Q: The target is a HEAT repeat domain-containing protein from a Betaproteobacteria bacterium: MESEETLRWPTNLDRPAIEQRIAQARAIAEKNGWQELVPLLSGLEGKPAAEIAKKVMAALDWLQTQPEQRQFALQLQMVALNLKNLKK

The starting design is a minibinder of 72 residues: SPDDNVTPEEIEKSAEELVSRKVRLVDKPGSPKEDAKEMEAISRIHDSYSPRKRKAVNKVVLKKLREVIKNN

The predicted pose of the binder on its target:
Amino acid sequence: MESEETLRWPTNLDRPAIEQRIAQARAIAEKNGWQELVPLLSGLEGKPAAEIAKKVMAALDWLQTQPEQRQFALQLQMVALNLKNLKK
Amino acid sequence: SPDDNVTPEEIEKSAEELVSRKVRLVDKPGSPKEDAKEMEAISRIHDSYSPRKRKAVNKVVLKKLREVIKNN
């Protein structure tokens, strides 16, 4: 069974839900040994949405240079799009 | 063959479709089940591209995502 949980993306995520998704992404990066992603996805709780989005997009840029991680990348893209709707 | 049509125009069109579907999913959600099916459909579109087309499309997708985020 595929990782369906990573594809079920509720909309209108509030900040705590977005931060939880980022923490989950960080844990996946740690498990997979993607050491370049861990600092990009760390220490983001409470940061301005624009700062968080920049870090997520940097993570996506790094993934573009790596063997394909399409589901993980899709999850991060959706996080970035949810961040655009936060008013902070 | 889809791989033979890796023109800038086809890449741009493909990237725009994917970004538009992702934006709509975030902005105009359905039920959780409908959203999961849409996410799966988006993933299958990504998977249908050759490695070369996927890389080119993804580069433009990231550019378009930055534009969407900046213009909000």
């Amino acid at each position: 069974m595929e990782s369906e949980e990573t594809l079920r993306w509720p909309t209108n995520l509030d900040r705590p839900a977005i931060e939880q998704r980022i923490a989950q992404a960080r844990a996946i990066a740690e498990k997979n040994g993607w050491q370049e992603l861990v600092p990009l996805l760390s220490g983001l709780e409470g940061k301005p949405a624009a700062e968080i989005a920049k870090k997520v997009m940097a993570a996506l840029d790094w993934l573009q240079t790596q063997p394909e991680q399409r589901q993980f990348a899709l999850q991060l893209q959706m996080v970035a799009l949810n961040l655009k709707n936060l008013k902070k | 063959s889809p791989d033979d049509n890796v023109t800038p125009e086809e890449i741009e069109k493909s990237a725009e479709e994917l970004v538009s579907r992702k934006v709509r999913l975030v902005d105009k959600p359905g039920s959780p089940k409908e959203d999961a099916k849409e996410m799966e459909a988006i993933s299958r579109i990504h998977d249908s591209y050759s490695p070369r087309k996927r890389k080119a499309v993804n580069k433009v997708v990231l550019k378009k995502l930055r534009e969407v985020i900046k213009n909000n």

Where do the two meet?

A: On a mostly helical face of the target, where hydrophobic Trp9, Met57, Leu74, Met78 and Leu81 lie alongside charged Asp61, Arg70 and Lys84. All three binder helices take part. Every structure and binding effect here is computed, not measured.

Q: Each candidate mutates the working design, meaning the best binder so far. What does L62I do in the third helix?

A: Predicted binding is about the same, so Leu62 stays. Leucine rests against the target's Met57 and Leu60, while isoleucine, which branches nearer the backbone, meets Leu60 and Gln64. The binder's Lys55 also loses its backbone hydrogen bond to target Gln64, at no clear cost.

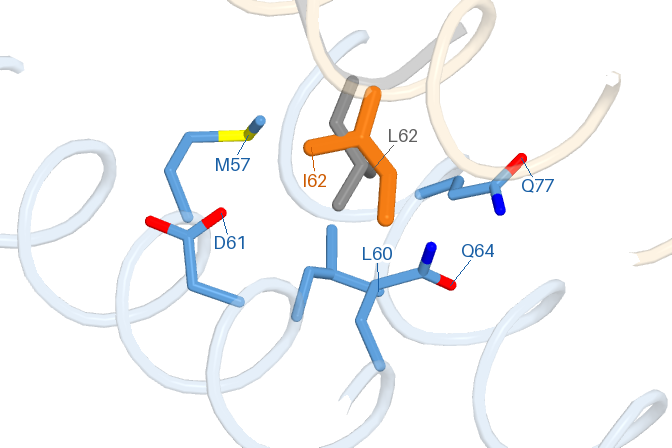
L62I near target Met57, Leu60 and Gln64, with the old side chain gray, the new one orange and target residues blue. Only one of the repeated predictions is pictured each time, with dashes for its possible hydrogen bonds; only those that persist from model to model count as bonds in the text.

Q: What about R54D, in the same helix?

A: The predicted effect is neutral, and Arg54 is kept. Arginine forms a salt bridge with target Glu68 but sits near the positive Arg70. Aspartate pairs with Arg70 instead, and the binder shifts, making some contacts and breaking others. These trades may cancel.

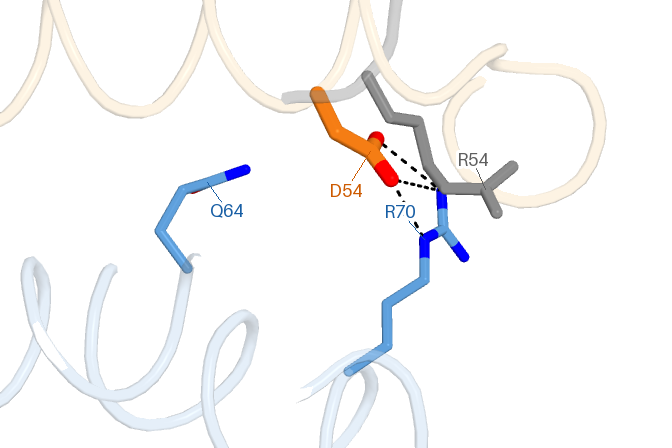
R54D near target Gln64 and Arg70, with the old binder laid onto the new pose.

Q: And N58L with V61H, further along that helix?

A: This candidate is predicted to bind worse and is dropped. Position 58 only grazes target Gln64 either way, while His61 lies more closely against target Gln77 than valine does. Elsewhere, the binder loses its salt bridge to Glu68 and its backbone hydrogen bond to Gln64. Neither mutation can be blamed alone.

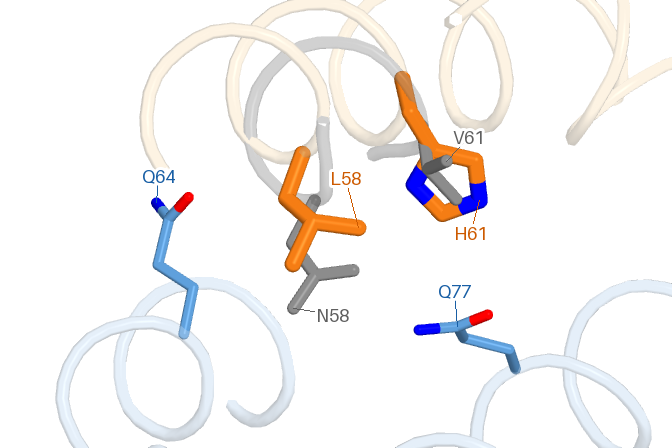
N58L and V61H beside target Gln64 and Gln77.

Q: How does A36L fare in the second helix?

A: It makes little predicted difference, so Ala36 remains. Alanine just brushes target Leu7, and the longer leucine reaches target Trp9. An added hydrophobic contact is evidently not always enough.

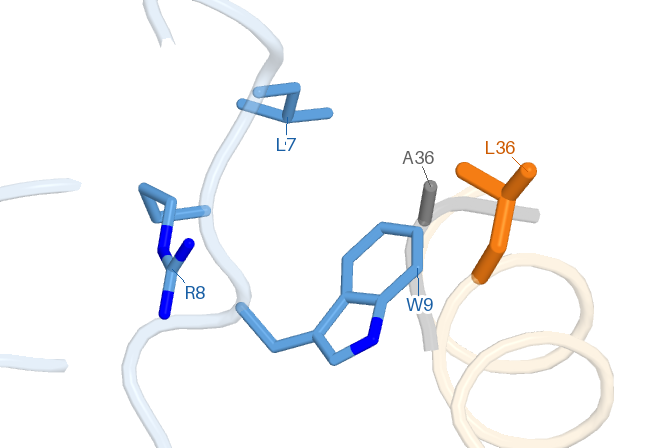
A36L with target Leu7, Arg8 and Trp9.

Q: Suppose A36Q is combined with P29H, in the loop before that helix?

A: The prediction stays level, and neither is adopted. Pro29 skims the target's Thr11 and Asn12, whereas histidine lies against Asn12 and hydrogen bonds to it. Gln36 hardly engages the target, and binder Leu25 loses contact with target Met78, possibly offsetting the new bond.

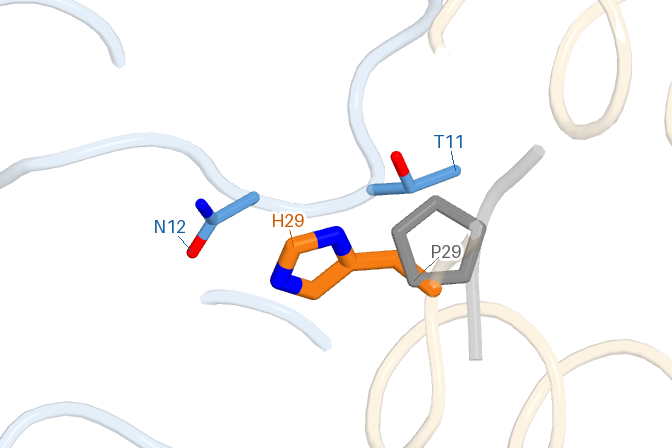
P29H beside target Thr11 and Asn12.

Q: What happens with K22A, in the first helix, together with N58T?

A: There is a large predicted loss, and both are discarded. Lys22 lays its long chain across the target's Leu74 and Met78 and hydrogen bonds to Gln77, while Asn58 makes only glancing contact. That makes alanine the likelier cause, but the mutations come together, and this candidate cannot be placed reliably on the target.

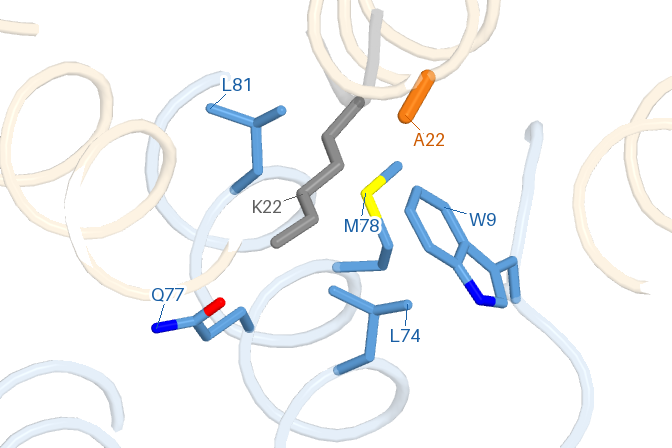
K22A among target Leu74, Gln77, Met78 and Leu81.

Q: What does D47Y do in the second helix?

A: Predicted binding hardly moves, so Asp47 stays. Its salt bridge with target Arg70 gives way to tyrosine packing against the same residue. Aromatic rings can sit favorably against arginine, which may compensate for the missing charge.

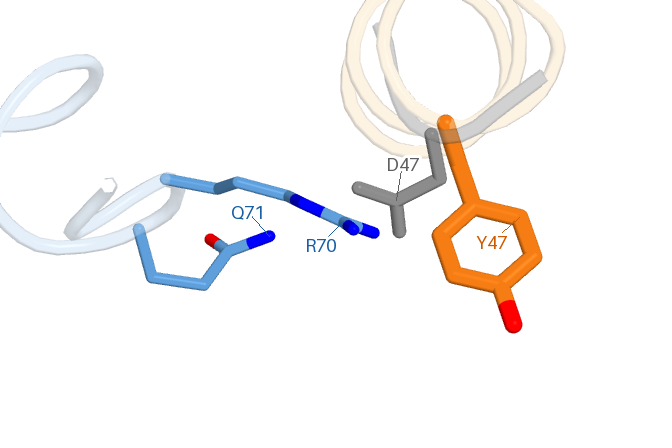
D47Y next to target Arg70 and Gln71.

Q: And H46M, one position earlier?

A: The predicted effect is positive, and Met46 enters the working design. Histidine scarcely reaches target Arg70, but methionine settles against it, perhaps because a flexible, nonpolar chain fits along arginine's hydrocarbon stem. Binder Val26 also gains contact with target Met78.

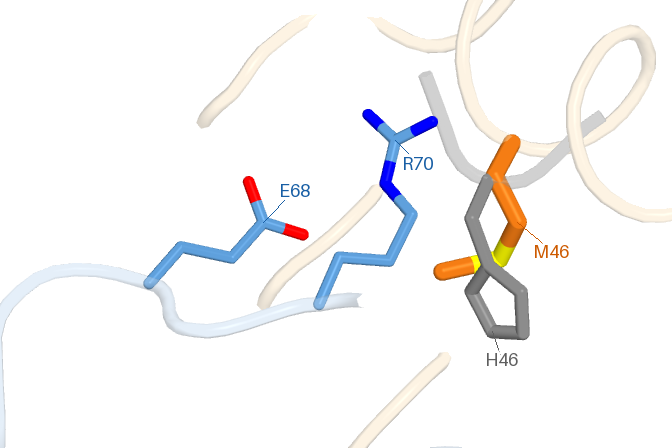
H46M with target Glu68 and Arg70.

Q: What comes of K63R in the third helix?

A: There is no clear predicted change, and Lys63 is retained. Neither side chain keeps a lasting contact with the target, and both are positive, so the interface probably sees little difference.

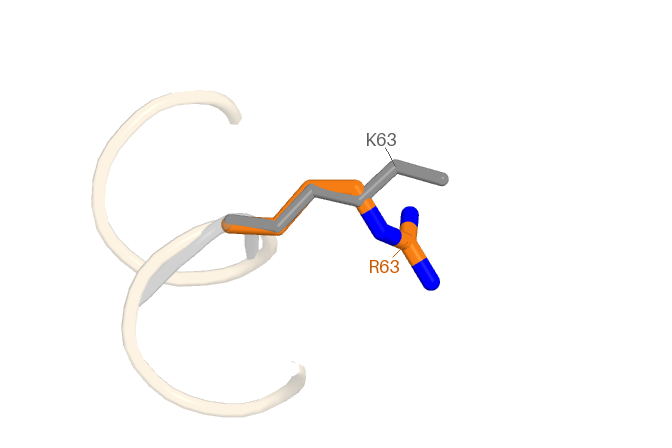
K63R, with no target residue near enough to be drawn.

Q: How about V26Y in the first helix?

A: It is predicted to bind far worse, so Val26 stays. Valine nestles against the target's Met78, Leu81 and Asn82. Tyrosine gives up Met78 and a backbone hydrogen bond to target Thr11, though it packs against that threonine. It also hydrogen bonds to target Asn85, while binder Asp27 loses its own bond there and binder Arg54 loses its salt bridge. The ring may be too bulky for this spot.

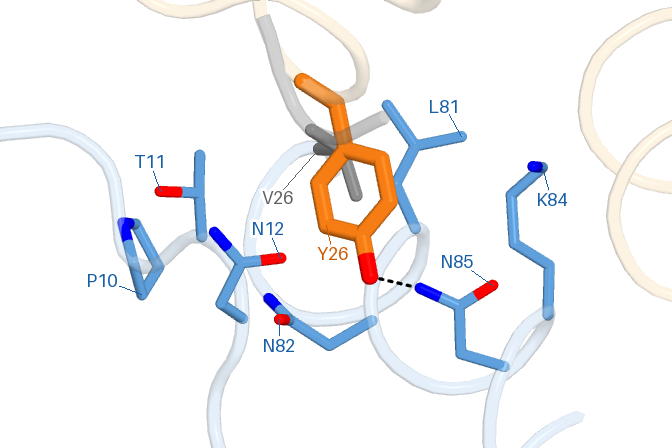
V26Y among target Thr11, Leu81, Asn82 and Asn85.

Q: What does K55H bring to the third helix?

A: The predicted effect is neutral, and it is not carried forward. Histidine keeps lysine's backbone hydrogen bond to target Gln64 and adds packing and further hydrogen bonding there. The contacts do not explain why this brings no benefit.

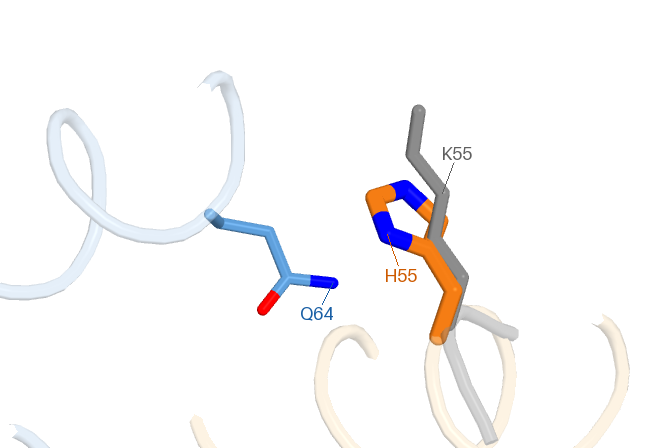
K55H beside target Gln64.

Q: And S43W with M46R, both in the second helix?

A: The pair gives a predicted loss and is set aside. Ser43 hardly meets the target, whereas tryptophan spreads over its Leu7, Arg70, Gln71 and Leu74. Arg46 forms a salt bridge with target Glu68, but replaces methionine's packing against Arg70 with a nearby like charge. Repulsion or crowding could be responsible.

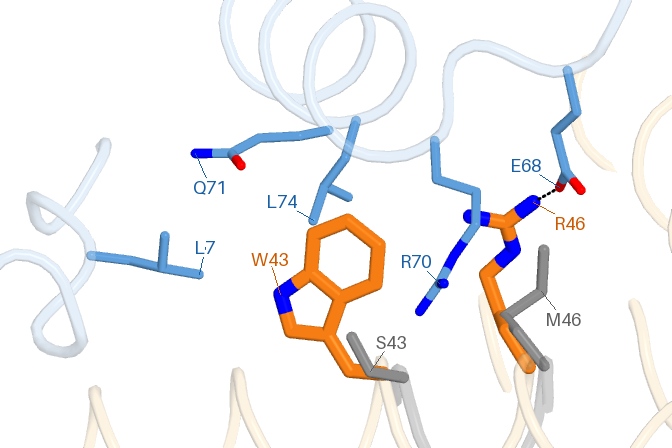
S43W and M46R with target Leu7, Glu68, Arg70, Gln71 and Leu74.

Q: What about K22N with V68Q, near the end of the third helix?

A: The predicted effect is strongly negative, and neither is kept. The shorter Asn22 still touches target Met78 but loses Leu74 and the hydrogen bond to Gln77. Gln68 lies against target Leu81, where valine meets Lys84. Reduced reach at position 22 is a plausible cause, though the polar glutamine may contribute.

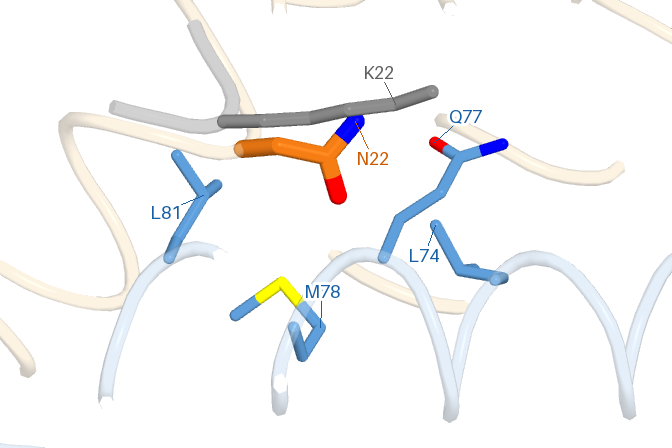
K22N facing target Leu74, Gln77, Met78 and Leu81.

Q: How does V23F, in the first helix, fare with D47E?

A: This candidate is predicted to bind worse, so the working design stands. Phe23 keeps valine's contact with target Leu81 and extends to Lys84, while binder Asp27 loses its bonds to target Lys84 and Asn85. Glu47 preserves the salt bridge to target Arg70. The ring may displace Asp27, although its effect is not isolated.

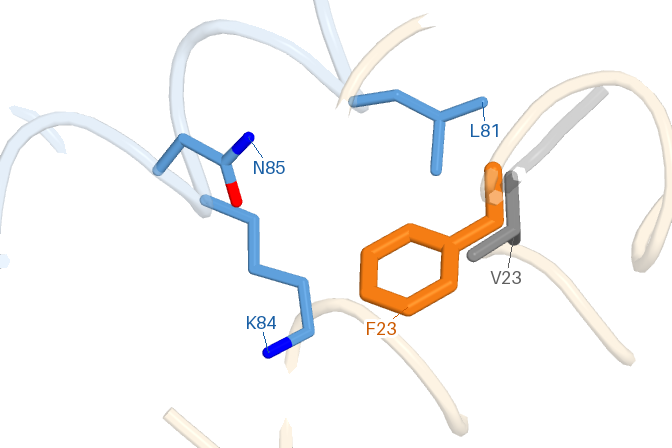
V23F near target Leu81, Lys84 and Asn85.

Q: What happens when K22F is paired with R66Y in the third helix?

A: There is a predicted gain, and both join Met46 in the working design. Phe22 gives up lysine's hydrogen bond but covers the target's Leu74, Gln77 and Met78, a largely nonpolar patch that should suit a ring. Tyr66 trades arginine's contacts with target Met57 and Asp61 for Ala53 and Lys54, and binder Lys59 takes over the salt bridge to Asp61. This candidate alone cannot divide the credit.

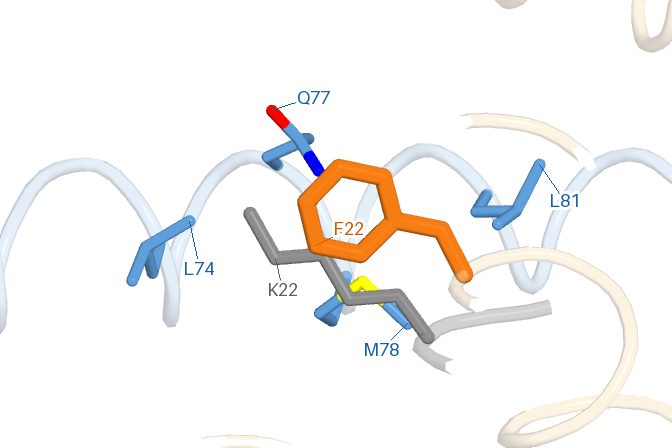
K22F facing target Leu74, Gln77, Met78 and Leu81.

Q: And F22K, with Tyr66 left in place?

A: The predicted loss is large, so Phe22 stays. Lysine regains its hydrogen bond to target Gln77 and touches Met78, but not Leu74, and the salt bridge from binder Lys59 disappears. This single mutation shows that phenylalanine matters to the prediction, at least alongside Tyr66, probably through better coverage of the patch.

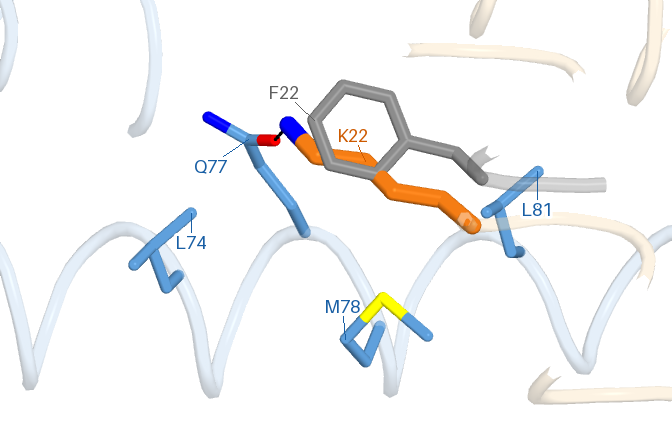
F22K facing target Leu74, Gln77, Met78 and Leu81.

Q: What does N58M do in the third helix?

A: Predicted binding is much the same, and Asn58 remains. Asparagine now rests against target Gln64, whereas methionine only brushes Gln64 and Gln77. Elsewhere the binder gains contacts with target Arg70 and loses touch with Ala80, which may balance out.

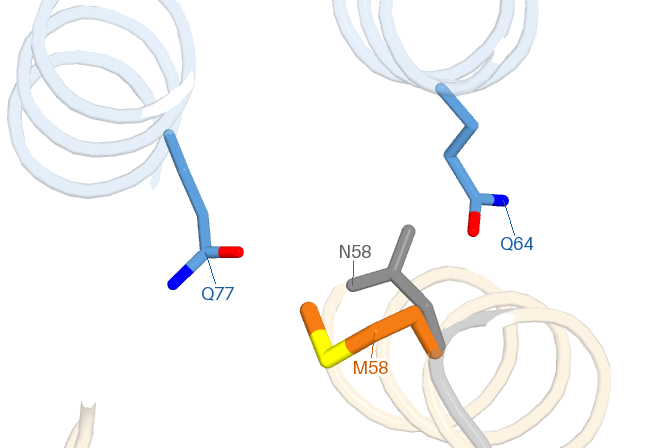
N58M beside target Gln64 and Gln77.

Q: Which design comes out best overall?

A: The one carrying K22F, H46M and R66Y. It is predicted to bind far better than the start, with a confidently modelled interface. Its sequence is: SPDDNVTPEEIEKSAEELVSRFVRLVDKPGSPKEDAKEMEAISRIMDSYSPRKRKAVNKVVLKKLYEVIKNN

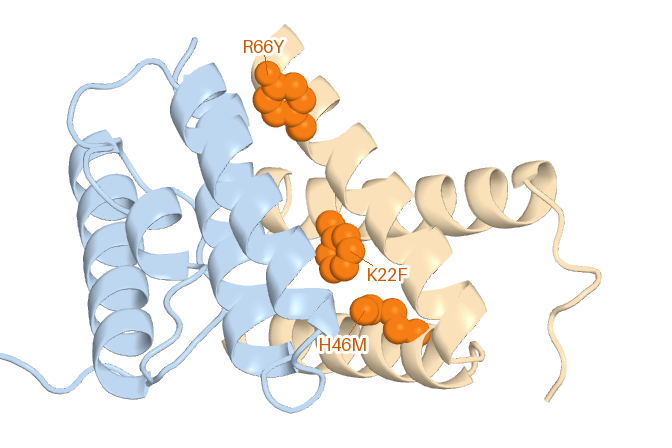
The whole final complex, with the target pale blue, the binder pale orange and the side chains changed by K22F, H46M and R66Y as orange spheres.

Q: So what does this target want from a binder?

A: The predictions favor hydrophobic cover over the target's Leu74, Met78 and Leu81. On the binder, that means phenylalanine at 22 and compact valines at 23 and 26, supported by Leu25 and Met39. Leu62, Leu65 and Ile69 extend the packing along the third helix. Tyr66 lies beside them, though it has no demonstrated benefit of its own.

Around that core, the favored design matches charges: binder Asp27, Asp47 and Lys59 pair with target Lys84, Arg70 and Asp61, respectively. Methionine is favored over histidine at binder position 46, although its contact with Arg70 does not persist in the final model.

The predictions argue against tyrosine at 26 and a return to lysine at 22. Less certainly, since the evidence comes from paired mutations, they disfavor short side chains at 22, phenylalanine at 23, Trp43 with Arg46, and Leu58 with His61. Extra contacts at 36 or 55 bring no predicted gain, so fitting the hydrophobic patch appears to matter more than simply touching more of the target.